Antibody mutations against a Chitinophagaceae thioredoxin fold protein

The target is a thioredoxin fold domain-containing protein from Chitinophagaceae: MAAAKILKKPLMLDFTGINCVNCREFESKIWVNGEVMKRMKNDFVVASLFCDYDDEELPDTEKFYSDLLGAKVETVGDKNEHFQQKLIRASGQPNYVFINTDEKLLAPQGYGYDATKGPQDFIDNLEKVKAAFLK

The starting antibody Fv, with its heavy and light chains each numbered sequentially, is: VH: EVQLVQSGAEVKKPGSSVKVSCKASGYTFTRFAMHWVRQAPGQGLEWIGYINPSKGTTKYAQKFQGRVTLTSDKSTSTAYMELSSLRSEDTAVYYCARITPGGIPLDVWGQGTTVTVSS VL: DIQMTQSPSSLSASVGDRVTITCRASEHSATLFSWYQQKPGKVPKLLIYNLFSLLEGVPSRFSGSGSGTDFTLTISSLQPEDVATYYCQHIYGTSRTFGQGTRLEIK

Computed backbone of the complex, before any changes:
């Protein structure tokens, strides 16, 4: 968050998982493209949020019951999963969510895994988000 | 300041056991999993296993299954690794290492404990 | 457990050279990779996590890439202080498996 405000760049929230096969597949097909990687590195602040990361507990003061998840949020993974639901009301990873420096959505829905889409589809989405950020 | 301080060097005979301690400070011990890694002289790094101090859950690399026991003591913020049925091949430096906050790789390492197994 | 094969096992290069070290996992899986540097007599130090992410303070000449079962660490312009052994680490859930290491030396 702080880096995004200082650099005046949109955030790309990469909701992902340690044990997420589709996440690795997306990365191997899409992220390896030079034009995708160039845009991700230069035009966005990217944060990977692992939704199955349960080896780190939240402080007791940050633990709570999530109506969105229908479960208690106790770990960093739970917090990330709750955040994904809060932003786009969708479960499942990978999911790329784009927000501005005020944490407002730059696209109404997340960009999820779709085996029929390729690098250019993702590039088009990134350019659309960049245009929305400048408005 | 986050620190992991390990117990001193050990010299052991084949067939015996060793128990290495790793005292954590500068962070909330029960919030982060602790991993153990060893390195034989002139060799690479070898993952041994992990413990979650909050839940007491453990996982061991297949090579060490049955010979290693990882424990922790919440009241002293100390993790322990016990390796039994020692052989000369177990001669190595043993490290404890903590996971990265909000991340997954190991970012803080203990200074290492040299265990020498010889007759 | 997944086996990690790191190549080359040792490498000698000149200052300014582009250096590439590779790791191959025995199976395709939902696996994350990290890279560690260990200088002689020191504890291992994390360089790159989650394939591409440089740890704060790591020089930009280091980069990671790869997918599936094949992963690489690249040093774009080798410097004298990069003399070390480099380890890849596969991460699956809480389990970690290291490659056998690549010893990097300056000619």
């Amino acid at each position: 968050m702080a880096a995004a405000k200082i650099l005046k760049k949109p955030l790309m929230l990469d909701f992902t998982g340690i044990n997420c096969v589709n996440c690795r597949e997306f990365e191997s097909k899409i992220w390896v493209n030079g034009e995708v990687m160039k845009r991700m590195k230069n035009d966005f602040v990217v944060a990977s949020l692992f939704c199955d990361y349960d080896d780190e507990e939240l402080p007791d003061t940050e633990k709570f019951y999530s109506d969105l998840l229908g479960a208690k949020v106790e770990t960093v993974g739970d917090k990330n999963e709750h955040f994904q639901q809060k932003l786009i009301r969708a479960s499942g990873q990978p999911n790329y969510v784009f927000i501005n420096t005020d944490e407002k959505l730059l696209a109404p829905q997340g960009y999820g895994y779709d085996a029929t889409k390729g690098p250019q589809d993702f590039i088009d989405n990134l350019e659309k988000v960049k245009a929305a950020f400048l408005k | 300041e986050v620190q992991l301080v390990q117990s001193g060097a050990e010299v052991k005979k084949p067939g015996s056991s060793v128990k290495v301690s790793c005292k954590a400070s500068g962070y909330t011990f029960t919030r982060f999993a602790m991993h153990w890694v060893r390195q034989a002289p002139g060799q690479g790094l070898e993952w041994i296993g992990y413990i979650n101090p909050s839940k007491g859950t453990t996982k061991y690399a297949q090579k060490f299954q049955g010979r290693v026991t990882l424990t922790s003591d919440k009241s002293t913020s100390t993790a322990y690794m016990e390796l039994s049925s020692l052989r000369s091949e177990d001669t190595a430096v043993y490290y404890c290492a903590r996971i990265t906050p909000g991340g997954i790789p190991l970012d803080v390492w203990g200074q290492g404990t040299t265990v020498t197994v010889s007759s | 457990d997944i086996q990690m094969t790191q190549s080359p096992s040792s490498l000698s290069a000149s200052v300014g050279d582009r250096v590439t070290i590779t790791c191959r996992a025995s199976e395709h899986s939902a696996t994350l990779f990290s890279w560690y540097q260990q200088k002689p007599g020191k504890v291992p130090k994390l360089l790159i996590y989650n394939l591409f992410s440089l740890l704060e303070g790591v020089p930009s000449r280091f980069s990671g890439s790869g997918s599936g079962t094949d992963f690489t660490l690249t040093i774009s312009s080798l410097q004298p202080e990069d003399v070390a052994t480099y380890y890849c680490q596969h991460i699956y859930g809480t389990s970690r498996t290291f490659g056998q290491g690549t010893r990097l030396e300056i000619k």

Every structure and outcome here is a computed prediction, and nothing has been measured.

Problem: The first trial combines heavy F32Q in CDR-H1, light A30G and L32F in CDR-L1, and light L51V in CDR-L2. How does it compare with the start?

Solution: Predicted affinity is far lower, so the start remains the current lead. Originally, heavy Phe32 rests against target Glu56, and light Leu32 against target Ile18 and Phe50. The variant cannot be placed reliably, and no single mutation can be blamed.

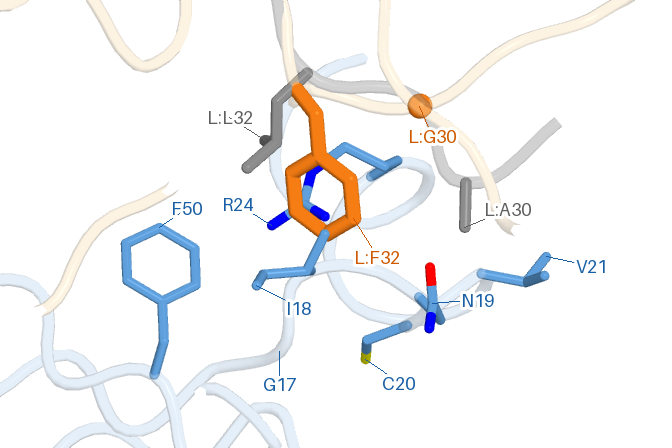
Light L32F and A30G are overlaid on the earlier pose near target Ile18, Arg24 and Phe50, with old side chains gray, new ones orange and target residues blue. Dashes in these pictures mark polar contacts in a single prediction; the description keeps to bonds found in a majority of the models.

Problem: What follows from heavy I99T in CDR-H3, light A30L, and light G93E and T94R in CDR-L3?

Solution: The modelled interface improves, and all four mutations carry forward. Light Arg94 turns a faint contact with target Asp55 into a salt bridge, touches Ile18 and hydrogen-bonds to the Asp52 backbone. Light Leu30 lies against target Cys20, Val21 and Arg24, where alanine hardly reached. Heavy Thr99 trades packing against target Tyr53 and Asp55 for a hydrogen bond to Tyr53. Together these gains seem to outweigh losing the light Gly93 backbone bond to target Asn19 and the heavy Lys55 salt bridge to target Glu57.

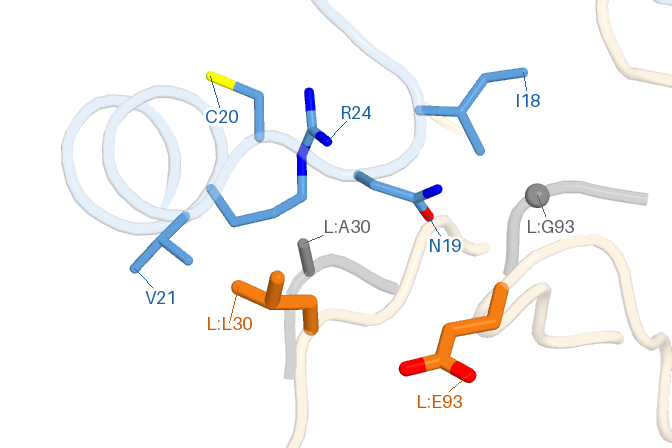
Light A30L and G93E appear beside target Asn19, Cys20, Val21 and Arg24.

Problem: How does the current lead respond to heavy G102A and I104T in CDR-H3, with light F52A in CDR-L2 and light R94K?

Solution: The set is predicted to be severely damaging and is dropped. No dependable pose emerges. Threonine may poorly replace heavy Ile104 against target Ile18, Phe50 and Tyr53, and lysine may not reproduce the hydrogen bonding of light Arg94, but the effects cannot be separated.

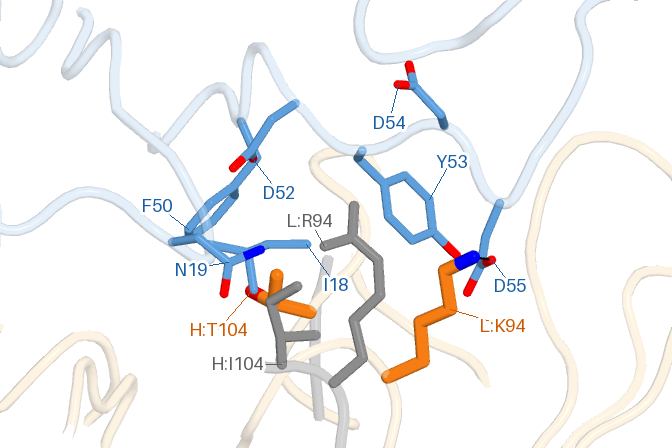
Light R94K and heavy I104T are shown with target Ile18, Phe50, Tyr53 and Asp55.

Problem: What about heavy F32H and T99I with light F52H and E93S?

Solution: The modelled interface deteriorates sharply, leaving the current lead in place. Restoring heavy Ile99 removes the hydroxyl that bonds to target Tyr53, while heavy His32 changes the ring beside target Glu56. Both replaced light residues made only marginal contact. With the new pose uncertain, the cause stays open.

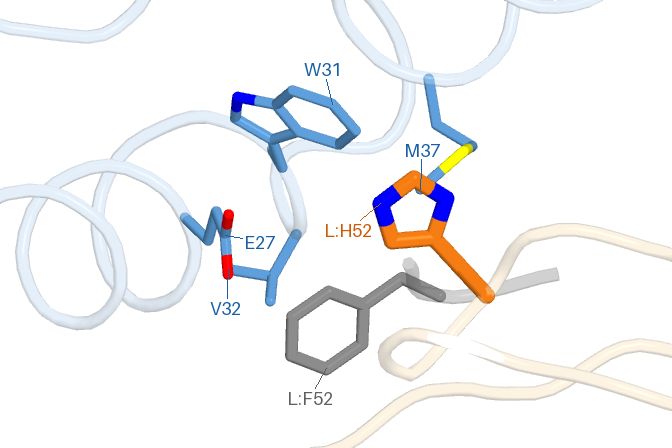
Light F52H is overlaid on the earlier pose near target Trp31 and Met37.

Problem: What does light L32D do alone?

Solution: It is expected to hurt greatly and is discarded. Light Leu32 contacts target Ile18, Arg24 and Phe50, whereas aspartate yields no trustworthy pose. Despite the nearby arginine, a carboxylate probably pays heavily for shedding water beside these hydrophobic residues.

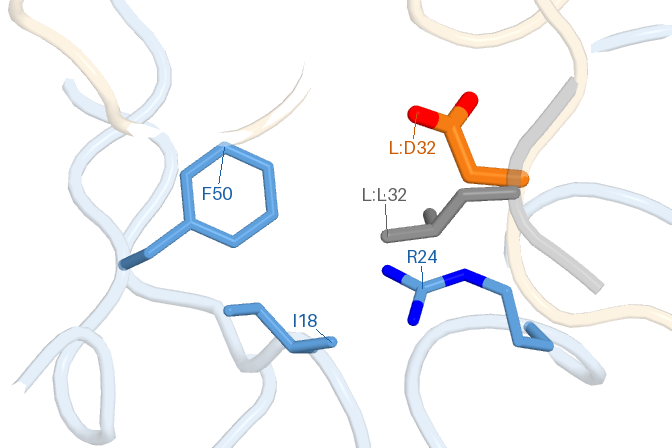
Light L32D is superimposed on the earlier pose beside target Ile18, Arg24 and Phe50.

Problem: How does heavy T100D in CDR-H3 fare?

Solution: Predicted affinity is much lower, so threonine stays. Heavy Thr100 only grazes target Glu56, but aspartate would bring negative charge toward an already acidic loop. Repulsion is plausible, although there is no reliable pose to confirm it.

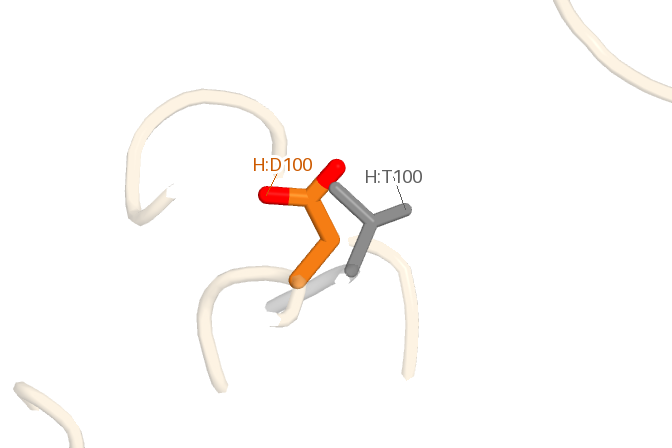
Heavy T100D is shown with no target residue close enough to draw.

Problem: What happens with light S29G in CDR-L1 and light L55E in CDR-L2?

Solution: The pair is predicted to be advantageous and joins the current lead. Neither old residue had steady contact; now light Gly29 brushes target Arg24 and Glu27, while light Glu55 remains unengaged. Nearby, light Thr31 gains hydrogen bonds to target Arg24 and Glu27, and light His28 meets target Ser28. Packing is lost between light Leu30 and target Arg24, and between heavy Arg31 and target Glu57. Glycine may let CDR-L1 settle differently, though its effect is not isolated.

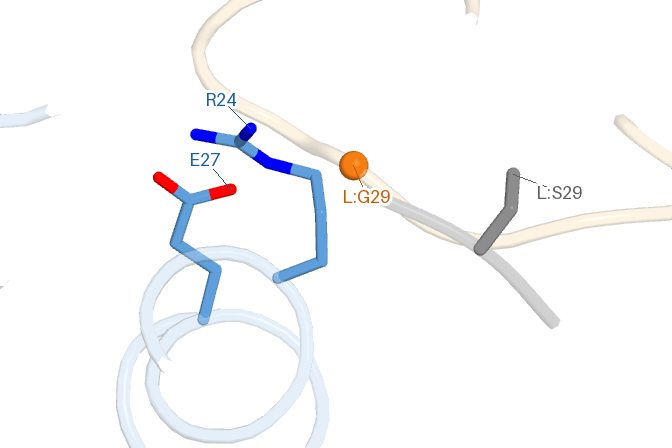
Light S29G appears near target Arg24 and Glu27, with the old binder laid onto the new pose.

Problem: Heavy F32Y adds a hydroxyl in CDR-H1. What is the result?

Solution: The modelled interface deteriorates, and phenylalanine is kept. Either ring contacts target Glu56, but heavy Arg31 loses its backbone-to-backbone bond with target Glu57 and its contact with Leu58, and light Thr31 loses its bond to target Arg24. New hydrogen bonds from heavy Asn52 and Ser54 to the acidic loop apparently do not compensate.

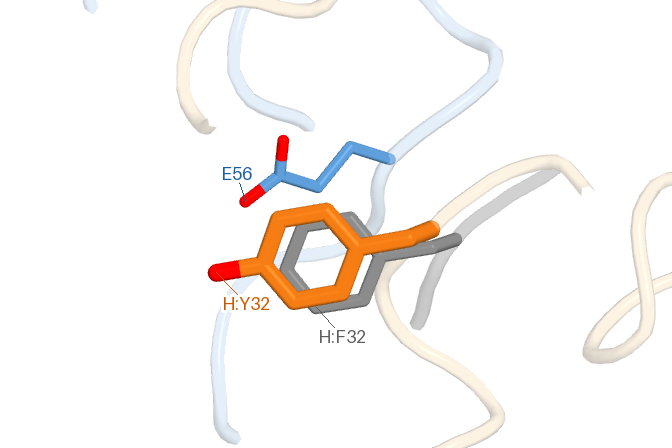
Heavy F32Y is shown beside target Glu56.

Problem: What comes of heavy R31I in CDR-H1 together with heavy P101I in CDR-H3?

Solution: They are expected to hurt badly and are set aside. Heavy Arg31 forms a salt bridge with target Glu56, bonds to the Glu57 backbone and lies along Leu58 and Pro59, while heavy Pro101 makes little contact. Losing the charge is a likely contributor, but the variant has no credible pose to inspect.

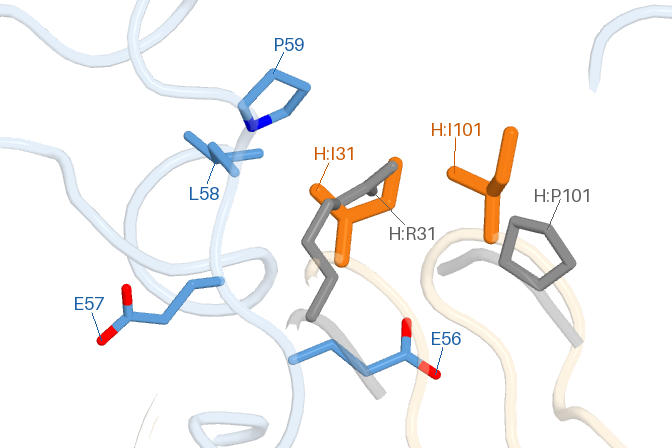
Heavy R31I and P101I appear with target Glu56, Glu57, Leu58 and Pro59.

Problem: Suppose heavy R31I comes instead with light H28Q, G29D and L32W, which lie in CDR-L1. What then?

Solution: Predicted affinity is again far lower, and nothing is retained. Besides removing the charge facing target Glu56, the set replaces a flexible glycine and puts a bulky ring where light Leu32 meets target Arg24 and Phe50. Any of these could explain why no convincing pose appears.

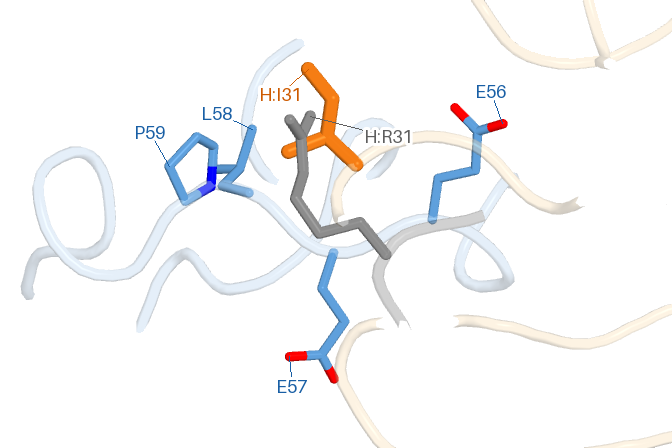
Heavy R31I is shown against target Glu56 through Pro59.

Problem: How do heavy R31H and light R94Y affect the current lead?

Solution: The modelled interface deteriorates greatly, so both arginines stay. Heavy His31 keeps a backbone bond to target Glu57, and light Tyr94 sits against target Ile18, Tyr53 and Asp55. However, the salt bridges to target Glu56 and Asp55 vanish, as does the light Thr31 bond to target Arg24. Ring packing seems a poor substitute for charge pairing here.

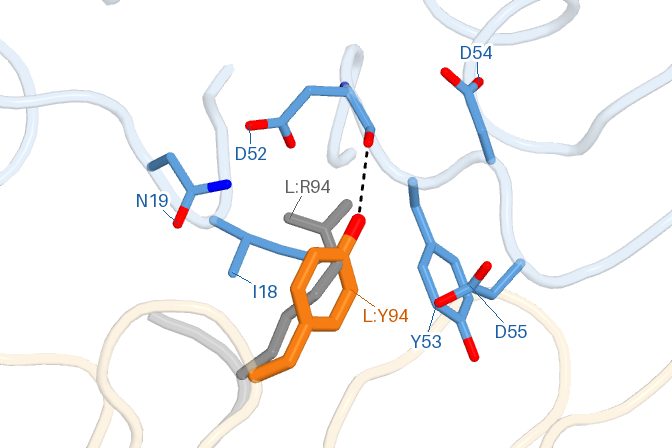
Light R94Y appears among target Ile18, Asp52, Tyr53 and Asp55.

Problem: What is the effect of heavy S54K in CDR-H2 with heavy G103Q in CDR-H3?

Solution: Predicted affinity is higher, and both carry forward. Where serine scarcely reached target Glu57, heavy Lys54 lies against it and forms a salt bridge, despite the like charge of target Lys63 nearby. Heavy Gln103 preserves the backbone bond to target Tyr53, and light Arg94 gains a hydrogen bond to target Asn19. The added charge pairing may help, but neither mutation is tested alone.

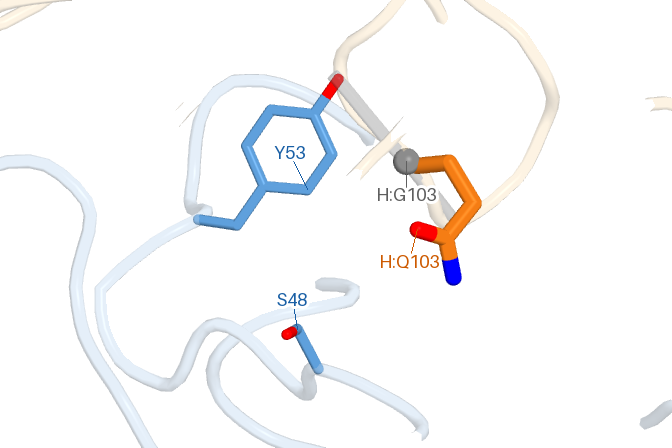
Heavy G103Q is shown with target Ser48 and Tyr53.

Problem: Does light G29P in CDR-L1 change the picture?

Solution: It is predicted to be damaging, so glycine remains. The faint contacts with target Arg24 and Glu27 disappear, and light Leu32 also loses its packing against Arg24. Proline's restricted backbone may disfavor the loop shape that glycine allows.

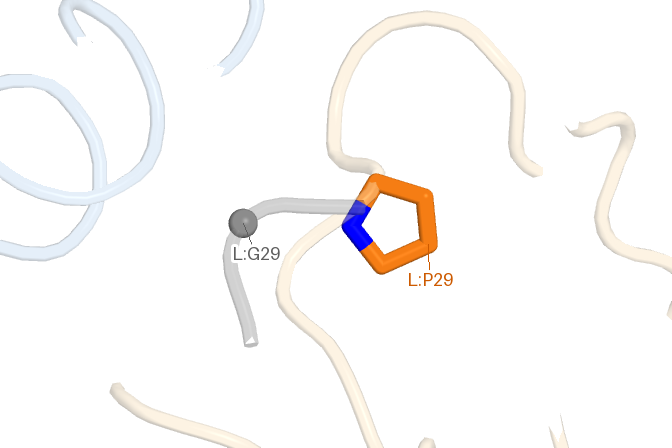
Light G29P is shown with the old binder laid onto the new pose and no target residue near enough to draw.

Problem: Where do heavy F32N and I104V, with light N50Y and F52G in CDR-L2, take the design?

Solution: Predicted affinity is far lower, and the current lead stands. Glycine removes the light Phe52 ring that now lies against target Met37, Met40 and Val46, while both heavy mutations shrink packing side chains. Tyrosine adds bulk where light Asn50 skims target Ser48 and Phe50. Lost hydrophobic contact may matter, but the pose is unresolved.

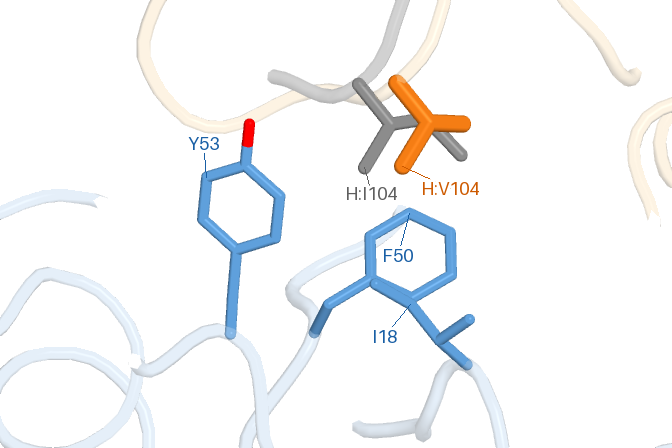
Heavy I104V appears beside target Ile18, Phe50 and Tyr53.

Problem: What does light L51Y do in CDR-L2?

Solution: It is predicted to be tolerated, with about the same outcome, and is not adopted. Leucine and tyrosine both rest against target Met37, so the ring seems to add little. Light Arg94 loses its bond to target Asn19 and its packing against Asp55 without evident net cost.

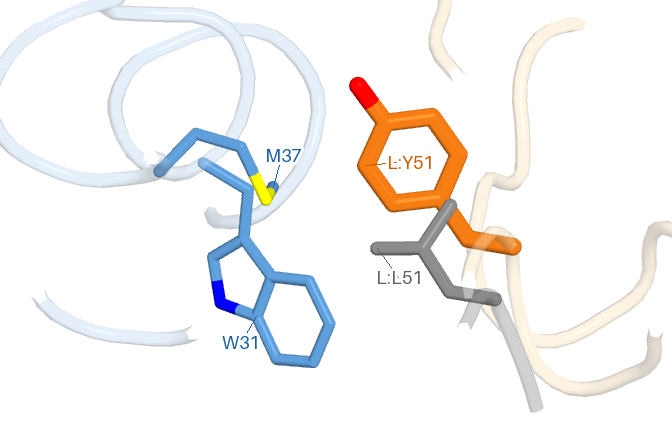
Light L51Y is shown near target Trp31 and Met37.

Problem: How does heavy I104E fare alone?

Solution: This mutation is expected to hurt and is left out. Glutamate still touches target Ile18 but gives up Phe50 and Tyr53, and light Arg94 loses its bond to target Asn19. The aromatic patch appears to prefer a nonpolar partner.

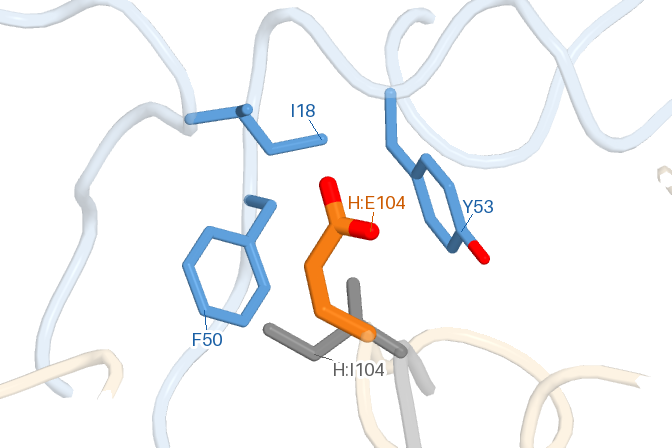
Heavy I104E is drawn with target Ile18, Phe50 and Tyr53.

Problem: What results from light S53I in CDR-L2?

Solution: The modelled interface improves, and the mutation is kept. Serine and isoleucine each make only glancing contact with target Val46, so the contacts do not explain the gain.

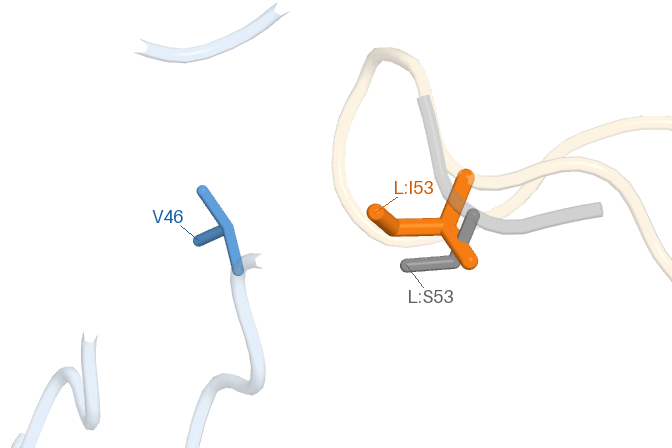
Light S53I appears next to target Val46.

The best design carries heavy S54K, I99T and G103Q with light S29G, A30L, S53I, L55E, G93E and T94R. Its interface is confidently modelled, and its predicted affinity is far higher than at the start. Its sequence is: VH: EVQLVQSGAEVKKPGSSVKVSCKASGYTFTRFAMHWVRQAPGQGLEWIGYINPKKGTTKYAQKFQGRVTLTSDKSTSTAYMELSSLRSEDTAVYYCARTTPGQIPLDVWGQGTTVTVSS VL: DIQMTQSPSSLSASVGDRVTITCRASEHGLTLFSWYQQKPGKVPKLLIYNLFILEEGVPSRFSGSGSGTDFTLTISSLQPEDVATYYCQHIYERSRTFGQGTRLEIK

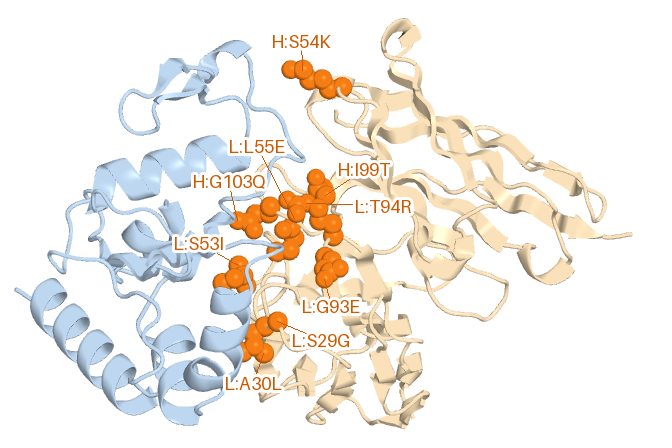
The final complex shows the target in pale blue and the binder in pale orange, with side chains that differ from the start as orange spheres.

The predictions favor positive side chains facing the target's acidic loop: light Arg94 at Asp55, heavy Arg31 at Glu56 and heavy Lys54 at Glu57. Heavy Phe32 also rests against target Glu56, and heavy Thr99 offers a hydroxyl to target Tyr53. Nonpolar residues suit the hydrophobic surfaces, with heavy Ile104 and light Leu32 around target Phe50, light Leu30 at target Trp31, and light Phe52 at target Met37, Met40 and Val46. A flexible light Gly29 accompanies hydrogen bonds from light Thr31 to target Arg24 and Glu27. Several of these preferences rest on combined mutations. Single mutations argue more directly against acidic residues at light 32, heavy 100 and heavy 104, proline at light 29, and tyrosine at heavy 32.